# Designing a minibinder against a bacterial PIN domain-containing protein

Target sequence: MSAIRAVLDTNIVVASQRSESPTSPNREVIKRWEAGEFVLLYSDDVLLEYIEKLIETGVGDAIVRQLISSVLGAGERVMIAFFHLRRYPSDADDIAFVLCALNGEATHLVTYDGGFSEVARDCAFTICAPLVFLTALRAHGRD

Starting binder sequence: MSDEEYDKIAGELFELLTSAEDMLLFAKLLREFSRNPDEYSEEDFLDYFEENMGPDVIERFRRRR

This is the structural model for those sequences.
């Protein structure tokens, strides 16, 4: 069974660290990653975006350090070998996530953002919200 | 330097950072360094970060080994 390989939009990562809800889908995605259920893909641009946004939201330096150290240690770093897209996302900040997904051969790009819809038509990876992604993880683990 | 060595060293160095300013600086330096990662040794990596962030983090990294 092929591994699930996912790029997570920054909002999911930030919400996972800010949420106190035990039922937060964002928290569950991170917990399932920590449990080894999927490969988290990141590029250096994606990592920088995570750090910038986590700091901006004020979650605390200890939380940022712990999460990012885990990403560096357990995530899969993607080198960006090609930069041309047939279709560009509406927000320039989203370009890094699409490039990471393409260069890393992602199966999923997990996001709440509808701005990826035009990109989705040209991509082999699935673009979906966290609840849909969690459904995919649960189905994958039943093999 | 292998991808495994790179990722391990980067993660270990990041664990030693204590301020948001250093975390942001580290991430920017990492992005600049990774433009040509295959050309550099572990010592090149450590020298690069020492020159840009000062010796304290690198000294602490070496003591953990």
């Amino acid at each position: 069974m092929s591994a699930i390989r996912a790029v997570l939009d920054t909002n999911i990562v930030v919400a996972s660290q800010r949420s106190e809800s035990p039922t937060s889908p964002n928290r569950e995605v991170i917990k399932r990653w920590e449990a080894g259920e999927f490969v988290l893909l990141y590029s250096d641009d994606v990592l920088l975006e995570y750090i910038e946004k986590l700091i901006e939201t004020g979650v605390g330096d200890a939380i940022v350090r712990q999460l990012i150290s885990s990403v560096l240690g357990a995530g899969e770093r993607v080198m960006i070998a090609f930069f041309h897209l047939r279709r560009y996302p509406s927000d320039a900040d989203d370009i890094a996530f699409v490039l990471c997904a393409l260069n890393g051969e992602a199966t999923h790009l997990v996001t709440y953002d509808g701005g990826f819809s035009e990109v989705a038509r040209d991509c082999a990876f699935t673009i979906c919200a966290p609840l849909v992604f969690l459904t995919a993880l649960r189905a994958h683990g039943r093999d | 330097m292998s991808d495994e060595e790179y990722d391990k060293i980067a993660g270990e160095l990041f664990e030693l950072l204590t301020s948001a300013e250093d975390m942001l600086l580290f991430a920017k330096l990492l992005r600049e360094f990774s433009r040509n990662p295959d050309e550099y040794s572990e010592e090149d990596f450590l020298d690069y970060f020492e020159e840009n962030m000062g010796p304290d983090v690198i000294e602490r990294f070496r003591r953990r080994r």

All structures and binding effects here are computed predictions, best read as plausible estimates rather than measurements.

## 1. A20N

Q: The starting design is the current lead. What happens if Ala20, in its second helix, becomes asparagine?

A: The predicted effect is negative, so the change is dropped. Ala20 rests against the target's Ile55, and its backbone forms a hydrogen bond with the target's Asp61. Asparagine touches both residues but loses that bond. A larger, polar side chain probably fits poorly beside the nonpolar isoleucine.

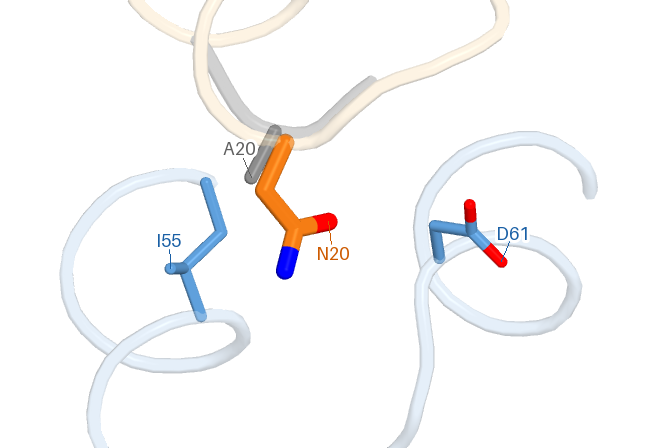
A20N beside the target's Ile55 and Asp61, with the old side chain in gray, the new one in orange and target residues in blue. Each close-up shows one of several predicted models, with close polar atoms joined by dashes; the text counts only contacts that most of the models share.

## 2. D3E

Q: Does it matter if Asp3, early in the binder's first helix, is lengthened to glutamate?

A: The predicted effect is neutral, and the current lead stays. Asp3 forms a salt bridge with Arg77, in a target loop. Glutamate has the same charge but makes no lasting contact with the target, which suggests that this bridge contributes little.

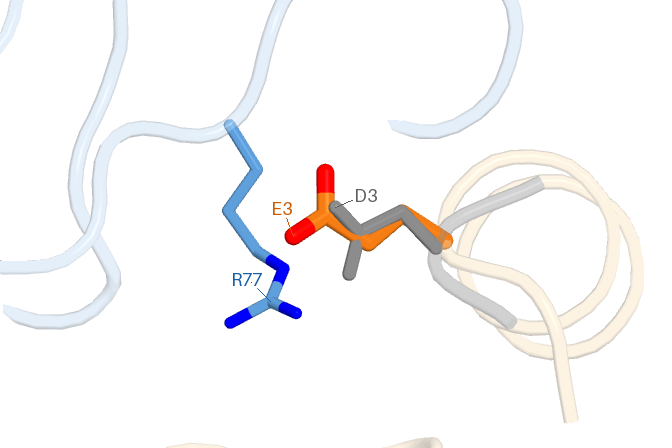
D3E near the target's Arg77.

## 3. D3N

Q: What if the binder's Asp3 instead becomes uncharged asparagine?

A: This variant is expected to bind about as well as the current lead and is not adopted. Asn3 has no persistent contact with the target, and the salt bridge from the binder's Asp7 to the target's Arg77 disappears too. Exposed charge pairs often add little because water competes for both partners, which may be the case here.

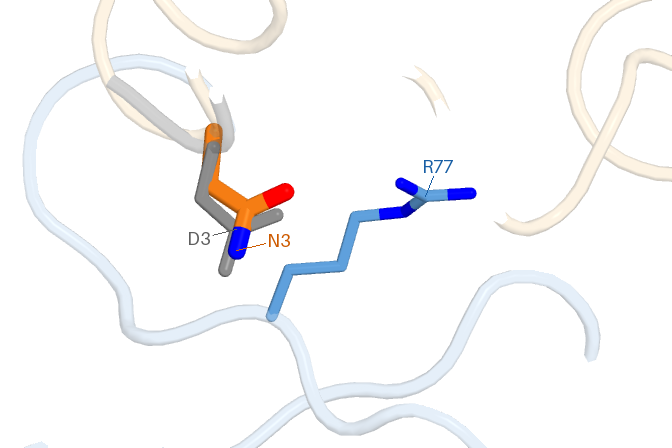
D3N near the target's Arg77.

## 4. S34G

Q: How does the binder respond when Ser34, in the loop after its second helix, becomes glycine?

A: Predicted binding is essentially unchanged, so serine stays. Its hydrogen bond to the target's Asp44 is lost, and glycine only grazes Asp44, Arg77 and Met79 on the target. This polar contact, too, appears dispensable.

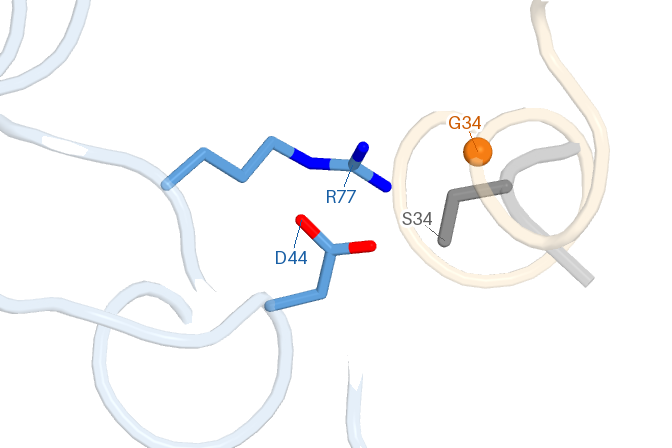
S34G with the target's Asp44 and Arg77.

## 5. G11A

Q: What comes of replacing Gly11, in the binder's first helix, with alanine?

A: The variant is expected to be a stronger binder and becomes the current lead. Glycine only brushes the target's Ser69 and Leu72, whereas alanine's methyl group settles against Leu72. The gain plausibly comes from this added nonpolar contact, and alanine's greater tendency to form a helix may help as well.

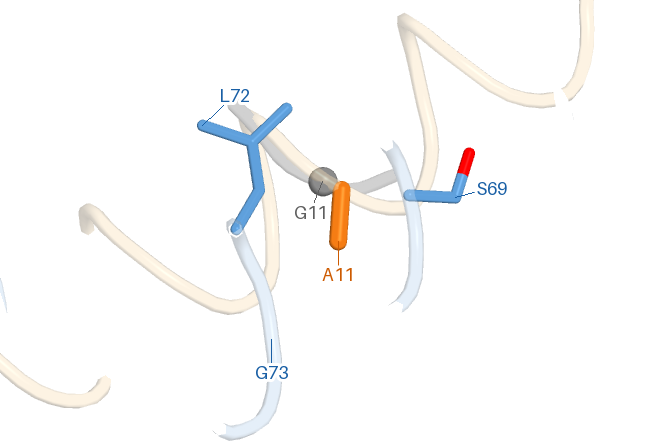
G11A beside the target's Ser69, Leu72 and Gly73.

## 6. F49I

Q: With G11A in place, what is the effect of exchanging Phe49, in the binder's third helix, for isoleucine?

A: The predicted effect is positive, making G11A+F49I the current lead. Neither side chain is in regular contact with the target, so the interface contacts do not explain the result. A better fit among the binder's own helices is one possibility.

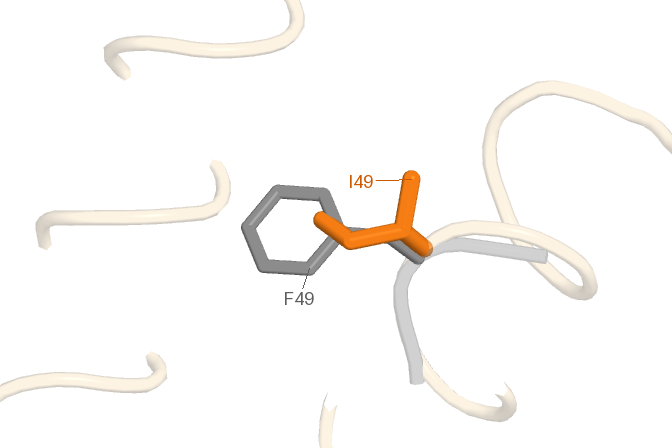
F49I, with no target residue close enough to be drawn.

## 7. F14M

Q: How does methionine compare with Phe14 in the binder's first helix?

A: The predicted effect is negligible, and phenylalanine is kept. Its ring lies against the target's Ile51, Arg65, Ile68 and Leu72. Methionine retains Ile68 and Leu72, gives up Ile51 and Arg65, and adds Ser69. A sizeable, flexible hydrophobic side chain can apparently cover this patch about as well as an aromatic ring.

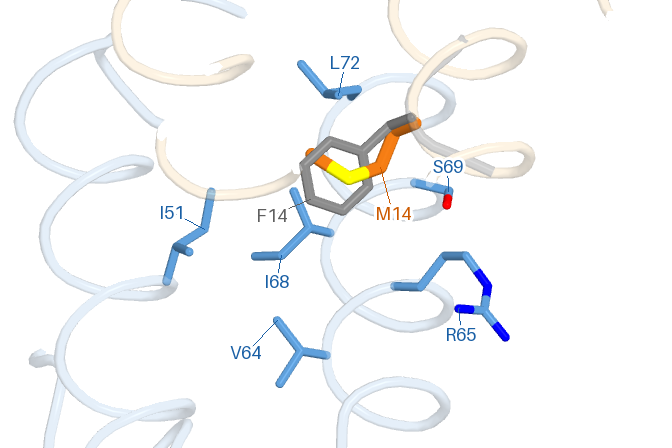
F14M among the target's Ile51, Val64, Arg65, Ile68, Ser69 and Leu72.

## 8. L30Y

Q: What follows from turning Leu30, in the binder's second helix, into tyrosine?

A: This variant is expected to be a weaker binder and is set aside. Leu30 touches the target's Leu72. Tyrosine keeps that contact, reaches the target's Leu47 and Arg77, and forms a hydrogen bond with its Tyr42. Meanwhile, the binder's Ser34 loses its hydrogen bond to the target's Asp44.

Since S34G sheds that bond without a predicted cost, a likelier explanation is that the bulky ring crowds the site. A more extensive set of contacts need not mean a better fit.

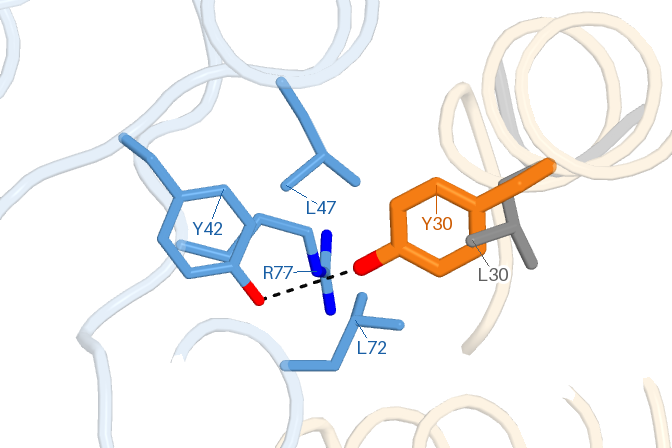
L30Y with the target's Tyr42, Leu47, Leu72 and Arg77.

## 9. R31N

Q: How does the design fare with asparagine in place of Arg31, also in the binder's second helix?

A: The predicted effect is strongly negative, so arginine remains. Arg31 lies along the target's Asp44 and forms a salt bridge with its Asp45. Asparagine still touches Asp44 but offers Asp45 only a hydrogen bond. These adjacent acidic residues seem to call for a long, positively charged partner, and a short, neutral amide is a poor substitute.

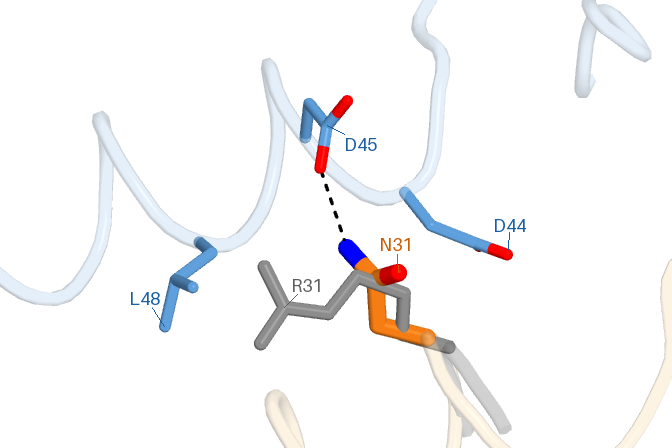
R31N beside the target's Asp44, Asp45 and Leu48.

## 10. L17E

Q: Leu17 lies in the loop joining the binder's first and second helices. What does glutamate do there?

A: The variant is expected to be a much weaker binder and is discarded. Leu17 forms a backbone hydrogen bond with the target's Arg65. With glutamate, the complex cannot be modelled reliably, so the new contacts are unknown. A charged side chain may disrupt hydrophobic packing that holds the loop in shape, though this is conjecture.

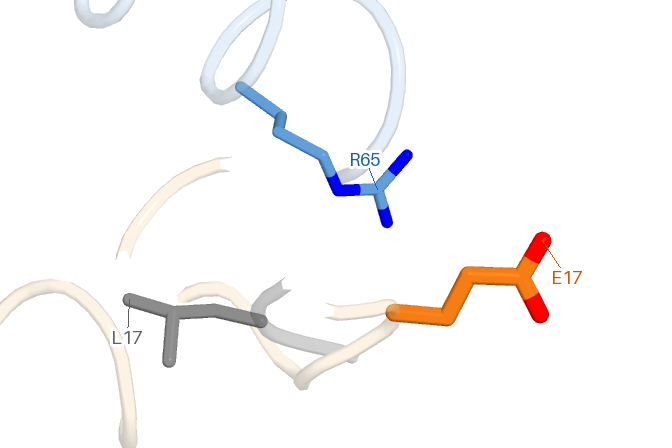
L17E near the target's Arg65.

## 11. A27G

Q: What results from trimming Ala27, in the binder's second helix, to glycine?

A: The predicted effect is positive, and the current lead is now G11A+F49I+A27G. Alanine sits against the target's Leu48, while glycine only skims Leu48 and Ile51. Reduced contact does not itself explain a gain, and glycine usually destabilizes helices. Perhaps removing the methyl group lets the surrounding helix sit more comfortably on the target.

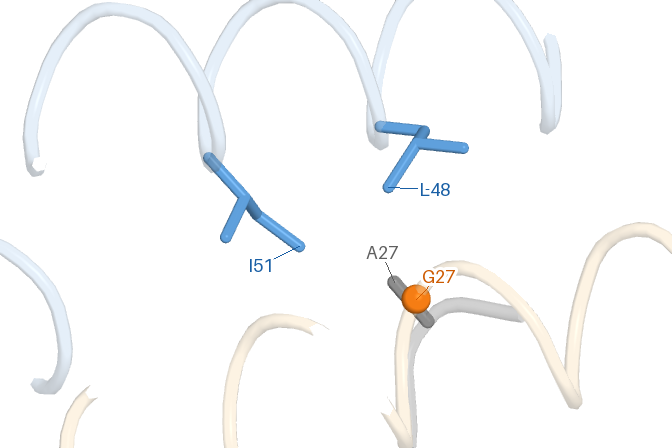
A27G facing the target's Leu48 and Ile51.

## 12. Y6W

Q: What happens when Tyr6, in the binder's first helix, becomes tryptophan?

A: A weaker binder is expected, and the current lead stands. Both aromatic side chains rest against the target's Arg77, but with tryptophan the binder's Asp3 and Asp7 lose their salt bridges to it. D3N loses those same bridges with little predicted effect, so they are unlikely to be the whole explanation. The larger ring system may simply fit less well against the arginine.

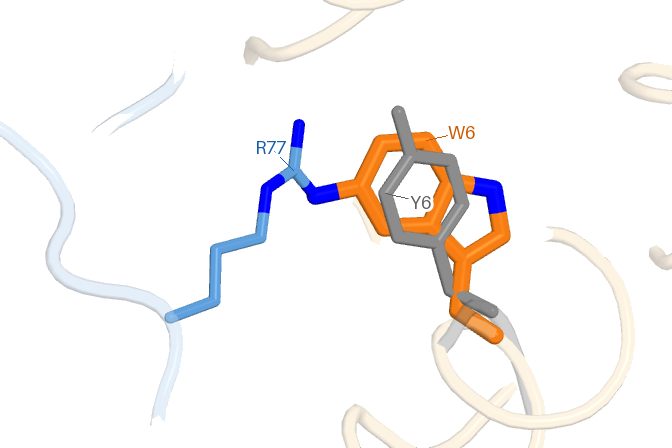
Y6W beside the target's Arg77.

## 13. E15A

Q: Does shortening Glu15 to alanine, late in the binder's first helix, make a difference?

A: The expected binding strength is about the same, so the change is not carried forward. Glu15 leans against the target's Ser69 and forms a backbone hydrogen bond with it. Alanine loses the packing but preserves the bond, suggesting that the long acidic side chain adds little.

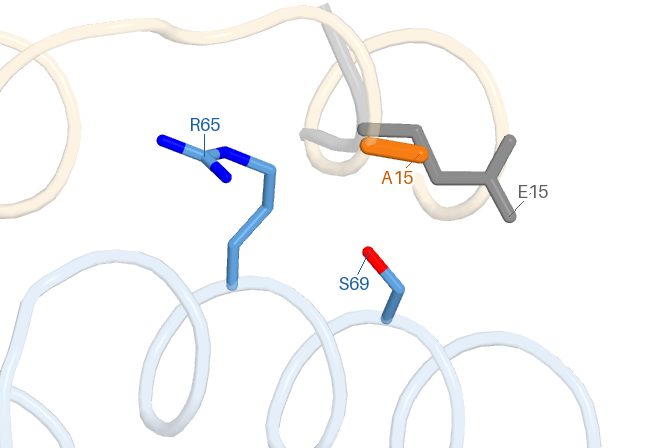
E15A with the target's Arg65 and Ser69.

## 14. L17A

Q: What if the binder's Leu17 becomes alanine, which is nonpolar but small?

A: The predicted effect is strongly negative, and leucine is retained. The backbone hydrogen bond to the target's Arg65 survives, and the binder's Ala20 regains a backbone bond to the target's Asp61 that the current lead lacks. However, the binder's Ala10 loses contact with the target's Leu72, and its Glu15 loses the backbone bond to the target's Ser69.

Together with L17E, this suggests that leucine's hydrophobic bulk supports the loop and positions the first helix. A side chain can matter even when its residue meets the target through the backbone.

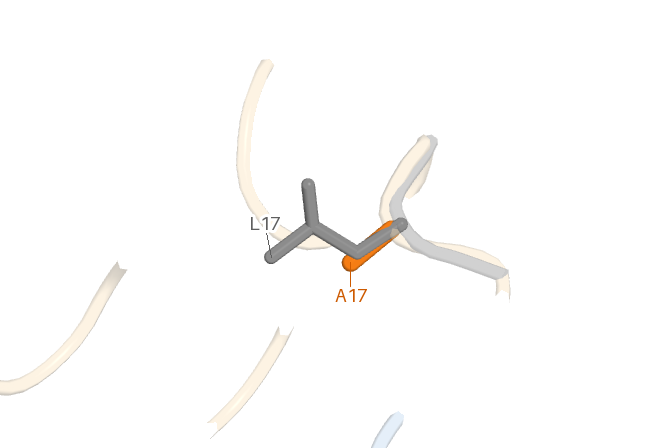
L17A, with no target residue close enough to be drawn.

## 15. F14A

Q: How does alanine compare with the binder's Phe14?

A: It is expected to give a weaker binder, so the current lead is unchanged. Alanine touches the target's Ile68 and Ser69 but does not reach Ile51, Arg65 or Leu72.

Neighboring contacts rearrange. The binder's Ala11 gains a backbone hydrogen bond to the target's Ser69, while Glu15 trades its backbone bond and packing there for a different hydrogen bond. The binder's Met23 picks up the target's Ile68, and its Leu24 loses the target's Ile51. Given that methionine is tolerated, position 14 probably needs hydrophobic volume more than a ring.

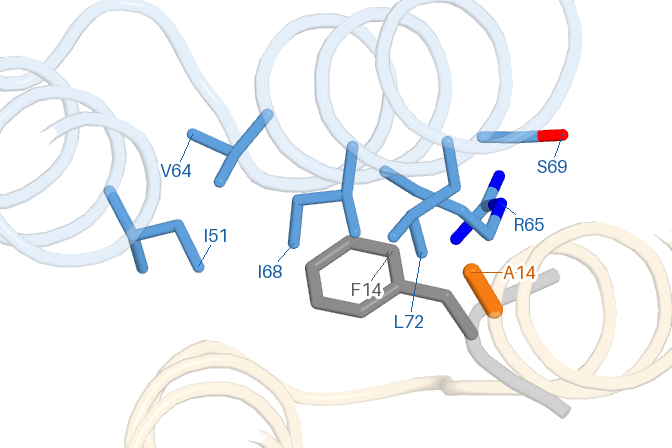
F14A among the target's Ile51, Val64, Arg65, Ile68, Ser69 and Leu72.

## 16. Y6D

Q: What is the effect of replacing the binder's Tyr6 with aspartate?

A: This variant is expected to be a far weaker binder and is not kept. Asp6 makes no sustained contact with the target, and the binder's Asp3 and Asp7 lose their salt bridges to the target's Arg77. The binder's Leu30 now touches that arginine, while its Leu24 parts from the target's Ile55.

Considered alongside Y6W, the result suggests that Arg77 is best met by a ring of about tyrosine's size. Another negative charge between Asp3 and Asp7 may also unsettle the binder's helix.

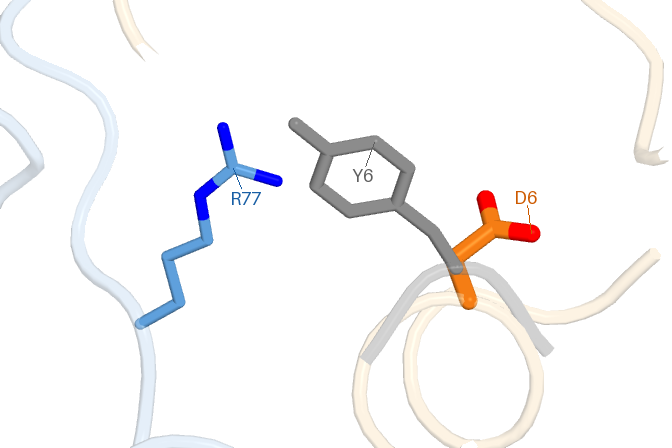
Y6D near the target's Arg77.

## The resulting design

The best design carries G11A+F49I+A27G. It is expected to be a much stronger binder than the starting design, and its interface is predicted with confidence.

Final binder sequence: MSDEEYDKIAAELFELLTSAEDMLLFGKLLREFSRNPDEYSEEDFLDYIEENMGPDVIERFRRRR

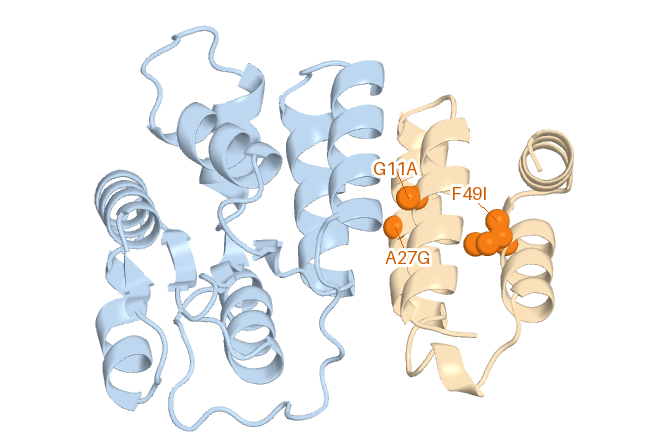
The whole final complex, with the target in pale blue, the binder in pale orange and the side chains that differ from the start as orange spheres.

## What this target wants from a binder

The predictions favor nonpolar cover for the target's helical surface. The binder's position 14 suits a large hydrophobic side chain, phenylalanine or methionine, over the target's Ile68 and Leu72, with Ala10 and Ala11 also meeting Leu72. The binder's Met23, Leu24 and Lys28 extend the interface across the target's Leu48, Ile51, Ile55 and Val64, although they remain untested. Small residues are favored nearby: alanine at binder position 20 and glycine at 27.

The predictions also favor the binder's Arg31 against the target's Asp44 and Asp45, and its Tyr6 against the target's Arg77. Leu17 and Ile49 are preferred, possibly for their support of the binder's own shape. The side chains at binder positions 3, 15 and 34 appear more forgiving.

The changes to avoid, on these predictions, are removing hydrophobic bulk at binder position 14 or 17, losing the long, charged side chain at 31, enlarging 20 to asparagine or 30 to tyrosine, and replacing Tyr6 with a larger ring or an acid.